Interviewer: The target is UPF0250 protein RI539_04200 from Spiribacter sp.

Target sequence: MDQLNAHESGLTFPCDYPVKAMGRDNGELAETVWAIVTRHAPETPAHQLRTNQSSQGRYLSVTVTISAQSRDQLDAIYADLQSHQAVLATL

Starting minibinder sequence: QEEVKELILFILGEEISDEVLPFIARQIGKLSPEQLEKLKEEIRENFKNNIRVEKVIEAIDRVLEKAQ

Modelled complex:
């Protein structure tokens, strides 16, 4: 909800939406984010998982691009991401 | 301290919304004035000036002003 700011208030569903979360690179963050996102978007292909690492390797951003079906779906994904201890921030 | 700077620089390199700015501000608050001055230099060296970079620089300057 509050991660979907004014720029995204005009979304027309379904749409491709890059769900992005960041945390320490503990070797499990990508799997954690994937599990959260695909719980809500189970048809998402595995190749939509992308990662990016910080300059010294301490942090990882994980992007899972989904076909978002509704604002309620996106809000649920972000609430679950934001509640998980491994996720420092959603981007 | 180096971890906090790495985190801020990493976030700035991502495509982000304004919703993450409060998180960035909290991280800025963990740094000393000396570290904040160096962070400003690194931001200017590594990122094009835009609204999001400007807001982060302004947040740094606010913390530096309060430290006087």
């Amino acid at each position: 909800m509050d991660q979907l700011n004014a720029h995204e208030s005009g979304l027309t569903f379904p749409c491709d939406y890059p769900v992005k979360a960041m945390g320490r690179d503990n070797g499990e963050l990508a799997e954690t984010v994937w599990a959260i996102v695909t719980r809500h978007a189970p048809e998402t292909p595995a190749h939509q998982l992308r990662t990016n690492q910080s300059s010294q390797g301490r942090y990882l951003s994980v992007t899972v691009t989904i076909s978002a079906q509704s604002r309620d779906q996106l809000d649920a994904i972000y609430a679950d991401l934001q509640s998980h201890q491994a996720v420092l921030a959603t981007l | 301290q180096e971890e906090v700077k790495e985190l801020i620089l990493f976030i700035l390199g991502e495509e982000i919304s304004d919703e993450v700015l409060p998180f960035i501000a909290r991280q800025i608050g963990k740094l000393s004035p000396e570290q904040l001055e160096k962070l400003k230099e690194e931001i200017r060296e590594n990122f094009k000036n835009n609204i999001r970079v400007e807001k982060v620089i302004e947040a740094i300057d606010r913390v530096l002003e309060k430290a006087q």

Designer: All structures and binding changes here are computed predictions, not measurements.

Interviewer: What does Glu3Met+Glu19Lys do to the starting binder?

Designer: It is expected to hurt badly. Glu3, in the binder's first helix, forms salt bridges with target Arg24 and Arg58, while Glu19, in the second, lies against target Gln3. Methionine cannot make those bridges, and lysine reverses a charge. The mutant has no reliable placement on the target, so I cannot tell which matters more. The starting design remains the running best.

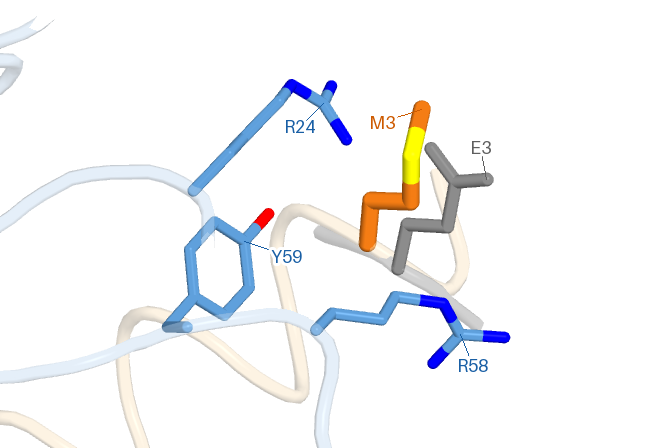
Glu3Met is shown with the old side chain in gray, the new one in orange, and target Arg24, Arg58 and Tyr59 in blue. These views use one predicted model apiece and draw its polar contacts as dashes; only those that persist from model to model count as bonds in the text.

Interviewer: How about Glu3Gln+Leu7Ala+Phe10Leu, all in the first helix?

Designer: That mutant is expected to be a much weaker binder. Leu7 normally rests on target Met22 and Tyr59, and Phe10 spreads across both and their neighbors. Shrinking two hydrophobic side chains while neutralizing Glu3 may remove too much support at once, but the modelled complex is too uncertain to show it.

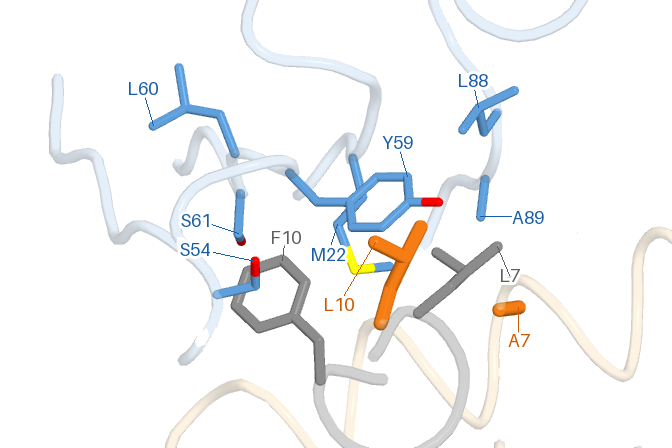
Phe10Leu and Leu7Ala appear with target Met22, Ser54, Tyr59 and Ser61.

Interviewer: And Glu14Asp+Ile16Val+Glu19Gln?

Designer: Together they are expected to hurt severely. In the binder's loop, Glu14 makes a salt bridge with target Lys20 and a hydrogen bond to target Ser61, and both it and Ile16 touch target Leu91. Aspartate and valine keep the chemistry but each lose a carbon, so reach may be the problem. No clear binding mode emerges, and the charge lost at 19 could also contribute.

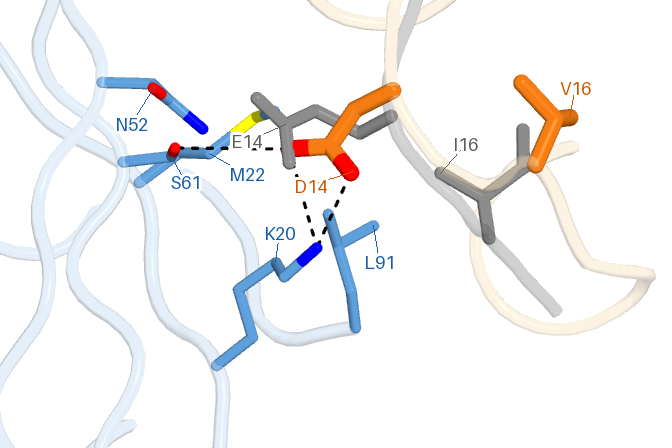
Glu14Asp and Ile16Val are drawn with target Lys20, Ser61 and Leu91.

Interviewer: What happens with Glu2Asp+Glu3Pro?

Designer: This pair is expected to help, and it becomes the running best. Glu2 only grazes target Arg58, and Asp2 has no lasting contact. Pro3 gives up both salt bridges, yet still leans on target Arg58 and keeps the backbone hydrogen bond to target Tyr59. Proline often suits a helix's first turn and may steady this end, though neither mutation is tested alone.

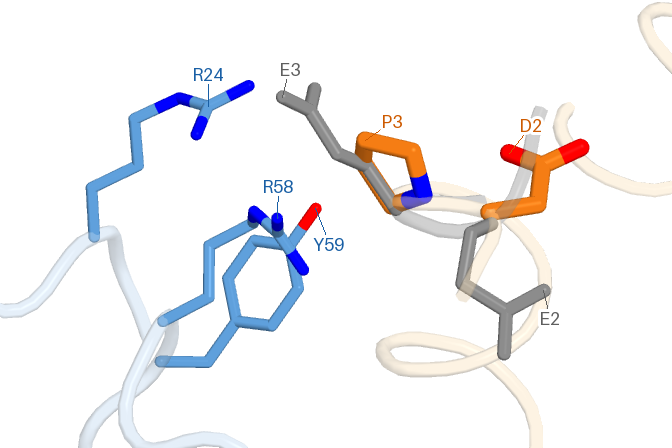
Glu3Pro and Glu2Asp are shown beside target Arg24, Arg58 and Tyr59.

Interviewer: On that background, what about Leu7Ala+Glu19Arg+Glu45Lys?

Designer: The result is expected to be a stronger binder, so all three carry forward. Ala7 retains leucine's contact with target Tyr59. Position 19 trades target His7 for Tyr78, and binder Phe23 gains contact with target Met22. Position 45, in the third helix, has no regular partner before or after. Arginine's reach and alanine's small size may let the second helix settle more favorably.

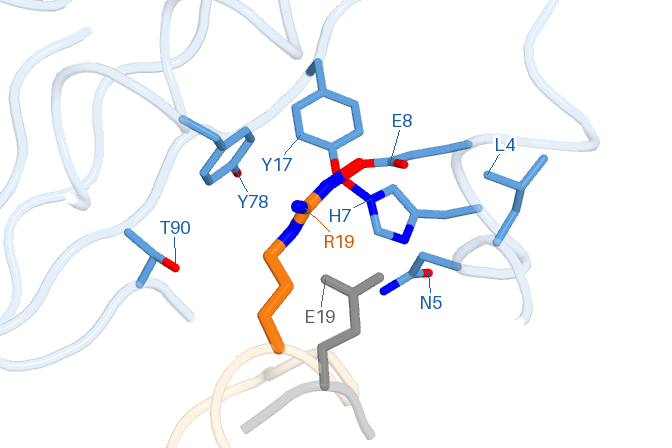
Glu19Arg appears with target His7, Tyr17, Tyr78 and Thr90.

Interviewer: Pro3Glu+Ala7Leu restores two starting residues. How does it compare?

Designer: It is expected to be a weaker binder, so Pro3 and Ala7 stay. Glu3 recovers its salt bridges to target Arg24 and Arg58, and Leu7 reaches target Met22 as well as Tyr59, but binder Phe23 loses that methionine. Leucine may be competing with Phe23 for the same surface. Extra salt bridges alone do not guarantee a better prediction.

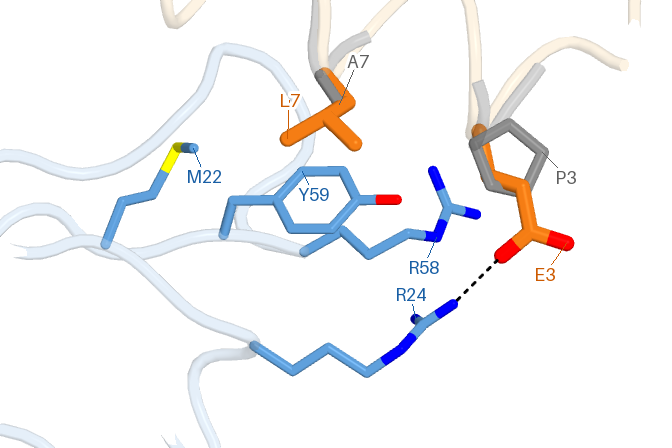
Pro3Glu and Ala7Leu are drawn with target Met22, Arg24, Arg58 and Tyr59.

Interviewer: What comes of Phe10Leu+Arg52Ala?

Designer: They are expected to help, giving a new running best. Leu10 lets go of target Gln53 but still covers target Met22, Asn52, Ser54, Tyr59, Leu60 and Ser61. Binder position 52, in the fourth helix, makes no persistent contact either way. Leucine may fit these strands more comfortably, although an indirect effect of Ala52 is possible. Phe10Leu and Leu7Ala both appeared in the poorly rated mutant with Glu3Gln, so their context seems to matter.

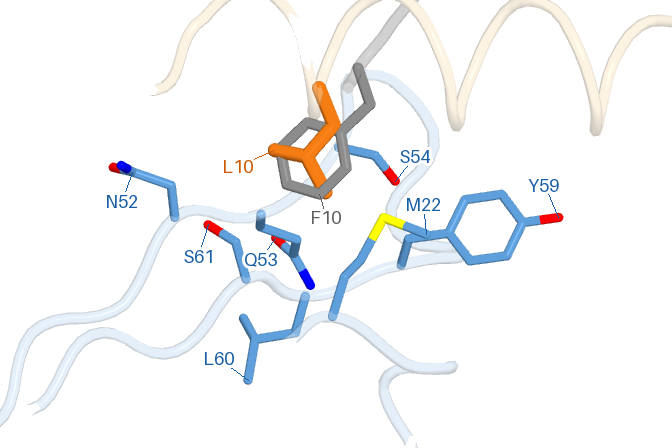
Phe10Leu is shown with target Met22, Asn52, Gln53, Tyr59 and Ser61.

Interviewer: In the second helix, what about Arg19Gln+Leu21Met+Phe23His?

Designer: This one is expected to be a far weaker binder. In the running best, Arg19 hydrogen-bonds to target Tyr17 and lies along target Tyr78 and Thr90. Phe23 sits on target Met22, Leu88 and Ala89, while Leu21 has no consistent contact. The mutant cannot be placed with confidence, but glutamine is shorter than arginine, and polar histidine plausibly suits that hydrophobic patch poorly.

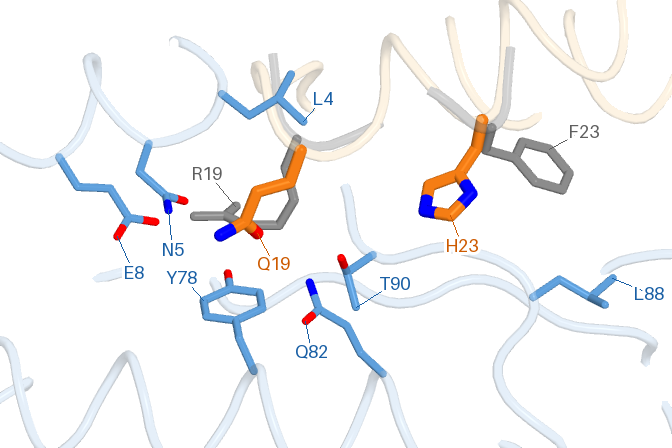
Arg19Gln and Phe23His appear with target Tyr78, Gln82, Leu88 and Thr90.

Interviewer: How does Glu14Ser+Leu21Lys fare?

Designer: It is expected to hurt a great deal, and leaves the docking uncertain. Glu14 now hydrogen-bonds to target Asn52 and Ser61 besides pairing with target Lys20. Serine has neither the charge nor the length to reproduce that network. Leu21 holds no target residue, though a lysine there could disturb the binder's own packing.

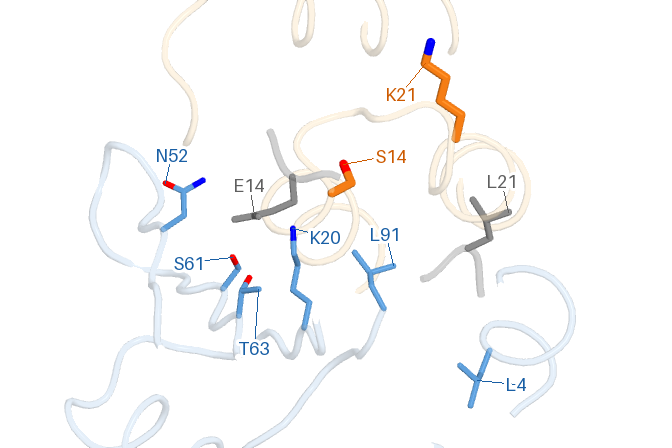
Glu14Ser and Leu21Lys are drawn with target Lys20, Asn52, Ser61 and Leu91.

Interviewer: What if two neighbors swap, as in Ser17Asp+Asp18Ser?

Designer: The swap is expected to hurt sharply. Ser17, in the loop, hydrogen-bonds to the backbone of target Leu91, whereas Asp18, opening the second helix, has no stable partner on the target. Aspartate lacks serine's hydroxyl donor and would bring negative charge near the end of the target chain. Without a dependable model of the mutant complex, that remains an inference.

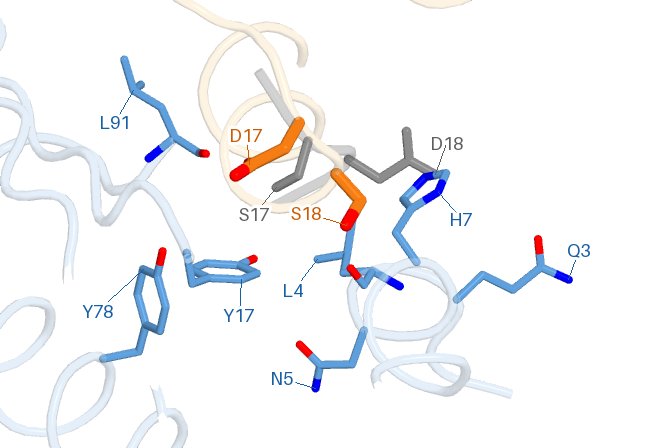
Ser17Asp and Asp18Ser are shown with target Tyr17, Tyr78 and Leu91.

Interviewer: And Leu10Val+Glu14Tyr+Phe23Trp?

Designer: That combination is expected to be a much weaker binder, with no convincing fit. Valine reaches less far toward the target's strands and is less comfortable in a helix. Tyrosine cannot form the salt bridge to target Lys20, and tryptophan may crowd target Met22, Leu88 and Ala89. Any of these could be responsible.

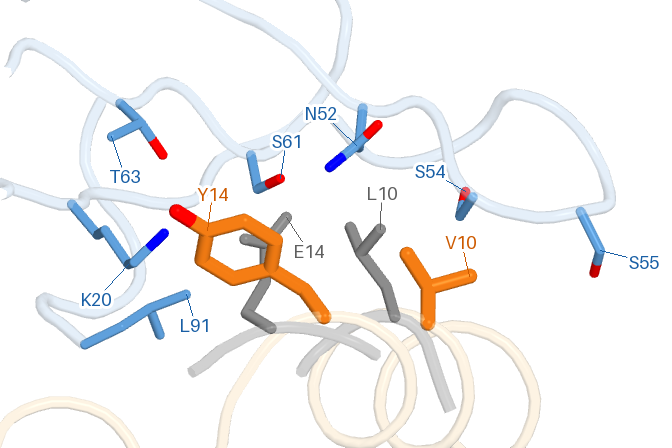
Leu10Val and Glu14Tyr appear with target Lys20, Asn52, Ser54 and Ser61.

Interviewer: What is the prediction for Glu6Lys+Arg19Gln?

Designer: They are expected to hurt heavily. Glu6, in the first helix, hydrogen-bonds to target Ser54 and to the backbone of target Gln56, Gly57 and Arg58, and also forms a salt bridge with that arginine. Such a loop suits a carboxylate and would probably repel lysine. Gln19 may also forfeit arginine's contacts, but the new arrangement is unresolved.

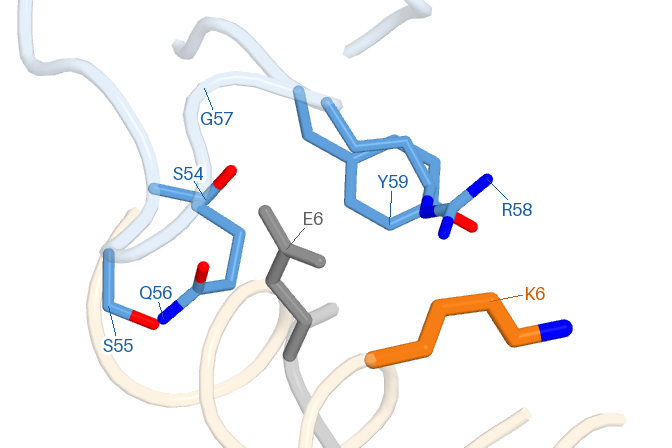
Glu6Lys is drawn beside target Ser54, Gln56, Gly57 and Arg58.

Interviewer: How about Ala7Leu+Arg19Glu+Val20Ala?

Designer: The mutant is expected to be a far weaker binder, and it shifts on the target. Glu19 touches target Ala6 in place of Tyr17, Tyr78 and Thr90. Ala20 only brushes target Leu91, which valine rests against. Leu7 keeps target Tyr59, but binder Phe23 again loses target Met22. This suggests that the second helix needs its support, without singling out one mutation.

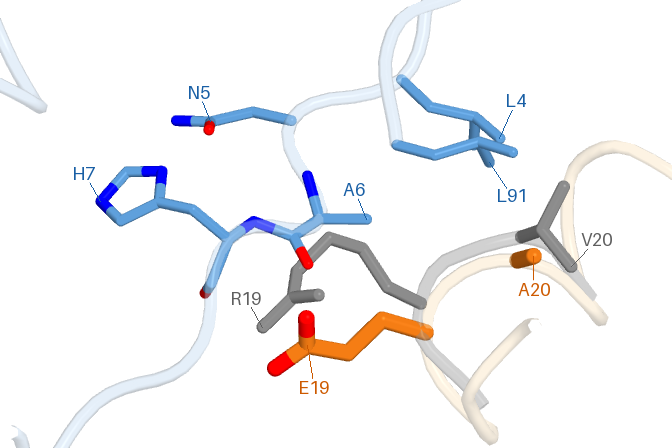
Arg19Glu and Val20Ala are shown with target Ala6, His7 and Leu91.

Interviewer: What does Arg19Met+Phe23His give?

Designer: It is expected to hurt greatly, and yields no trustworthy complex. Methionine offers a long nonpolar chain but cannot replace arginine's hydrogen bond to target Tyr17. Histidine again puts polarity where Phe23 meets hydrophobic target residues. Both mutants containing His23 also change Arg19, so the two effects stay entangled.

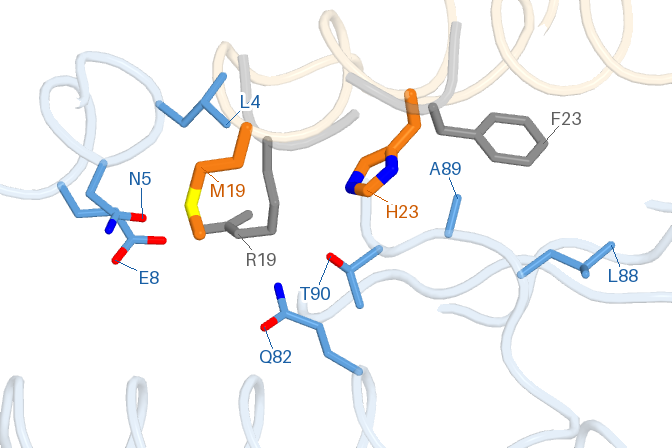
Arg19Met and Phe23His appear with target Leu88, Ala89 and Thr90.

Interviewer: And Glu6Asp+Ile11Val?

Designer: Conservative as it looks, this mutant is expected to be a much weaker binder. Asp6 keeps the charge but may fall short of the target loop's backbone. Ile11, in the first helix, contacts target Met22 and Leu91, and valine would offer them less surface. Where the shorter side chains end up is unclear.

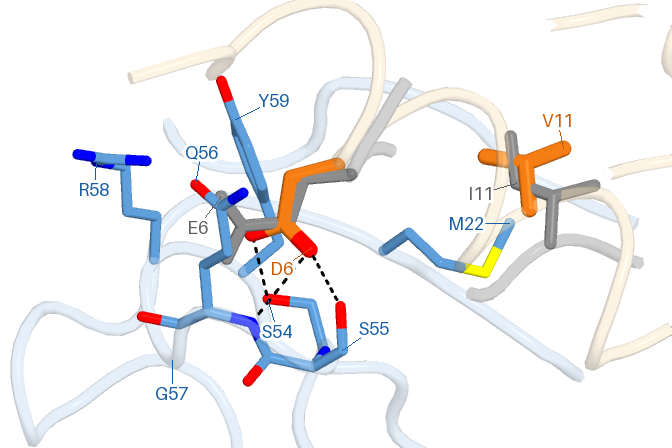
Glu6Asp and Ile11Val are drawn with target Met22, Ser54, Gln56 and Arg58.

Interviewer: What about Ala7Gly+Glu15Asp?

Designer: These are expected to hurt badly, leaving no well-defined orientation. Glycine removes the methyl group beside target Tyr59 and tends to loosen helices. Glu15, in the loop, merely skims target Lys20, so I suspect position 7, although aspartate could alter the loop's shape.

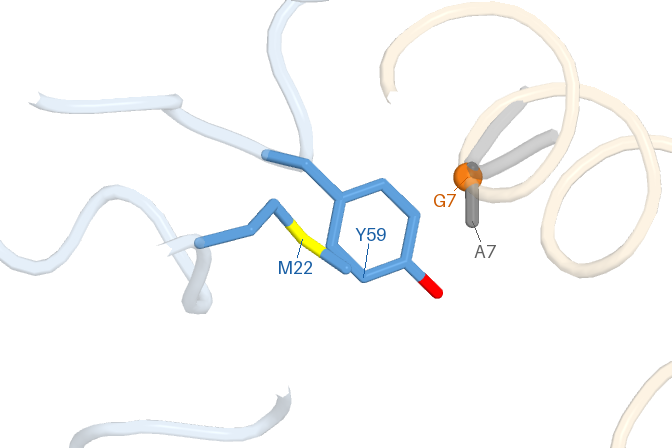
Ala7Gly is shown with target Met22 and Tyr59.

Interviewer: How does Leu10Phe+Asp18Glu compare with the running best?

Designer: It is expected to be a far weaker binder. Phe10 gains target Gln53 but loses target Met22 and Asn52 as the binder moves. Binder Glu14 and Ile16 leave target Leu91, and Arg19 loses its hydrogen bond to target Tyr17. New contacts from Ile11, Glu14 and Glu15 to target Ala89, Met22 and Leu91, respectively, apparently do not compensate. Position 18 still has no firm contact. The larger ring may drive the shift, but earlier designs accommodate Phe10, so Glu18 could contribute.

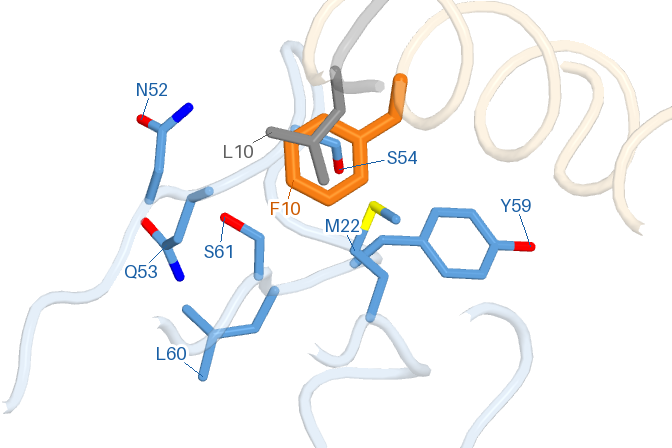
Leu10Phe appears with target Met22, Asn52, Gln53 and Tyr59.

Interviewer: What happens with Pro3Ala+Glu6Arg+Glu15Ile?

Designer: The set is expected to hurt severely, so the running best is unchanged. Arg6 would put positive charge beside target Arg58 and remove the carboxylate that holds the target loop. That seems the likeliest cause, although Ala3 loses proline's rigidity, Ile15 makes a peripheral position hydrophobic, and the mutant's geometry is uncertain.

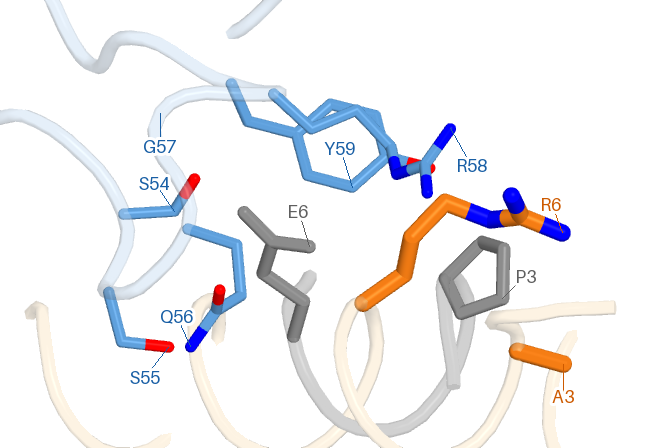
Glu6Arg and Pro3Ala are drawn with target Ser54, Gln56, Arg58 and Tyr59.

Interviewer: Which design is best overall?

Designer: The one carrying Glu2Asp+Glu3Pro+Leu7Ala+Phe10Leu+Glu19Arg+Glu45Lys+Arg52Ala. It is expected to be a much stronger binder than the start, and its interface is confidently predicted.

Final sequence: QDPVKEAILLILGEEISDRVLPFIARQIGKLSPEQLEKLKEEIRKNFKNNIAVEKVIEAIDRVLEKAQ

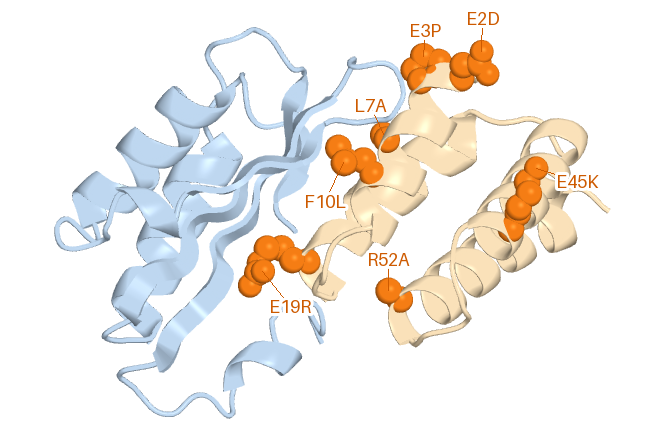
The whole final complex shows the target in pale blue and the binder in pale orange, with side chains that differ from the start as orange spheres.

Interviewer: So what does this target want from a binder?

Designer: The predictions favor two glutamate anchors: Glu6 for the target loop from Ser54 to Arg58, and Glu14 for target Lys20, Asn52 and Ser61. Along the first helix, they favor proline at 3 beside target Arg58, a small alanine at 7 against target Tyr59, and leucine at 10 across the strands.

They also favor hydrophobic Ile11, Ile16 and Val20 around target Leu91, with Ser17 bonding to its backbone. In the second helix, the long Arg19 reaches target Tyr17, Tyr78 and Thr90, and the nonpolar ring of Phe23 covers target Met22, Leu88 and Ala89.

Because every mutant combines changes, each individual preference is an inference. With that caution, the predictions argue against shortening either anchor or removing its negative charge, trimming the side chains around target Leu91, or replacing Ser17, Arg19 or Phe23. In the final design, they also disfavor glycine or leucine at 7 and valine or phenylalanine at 10.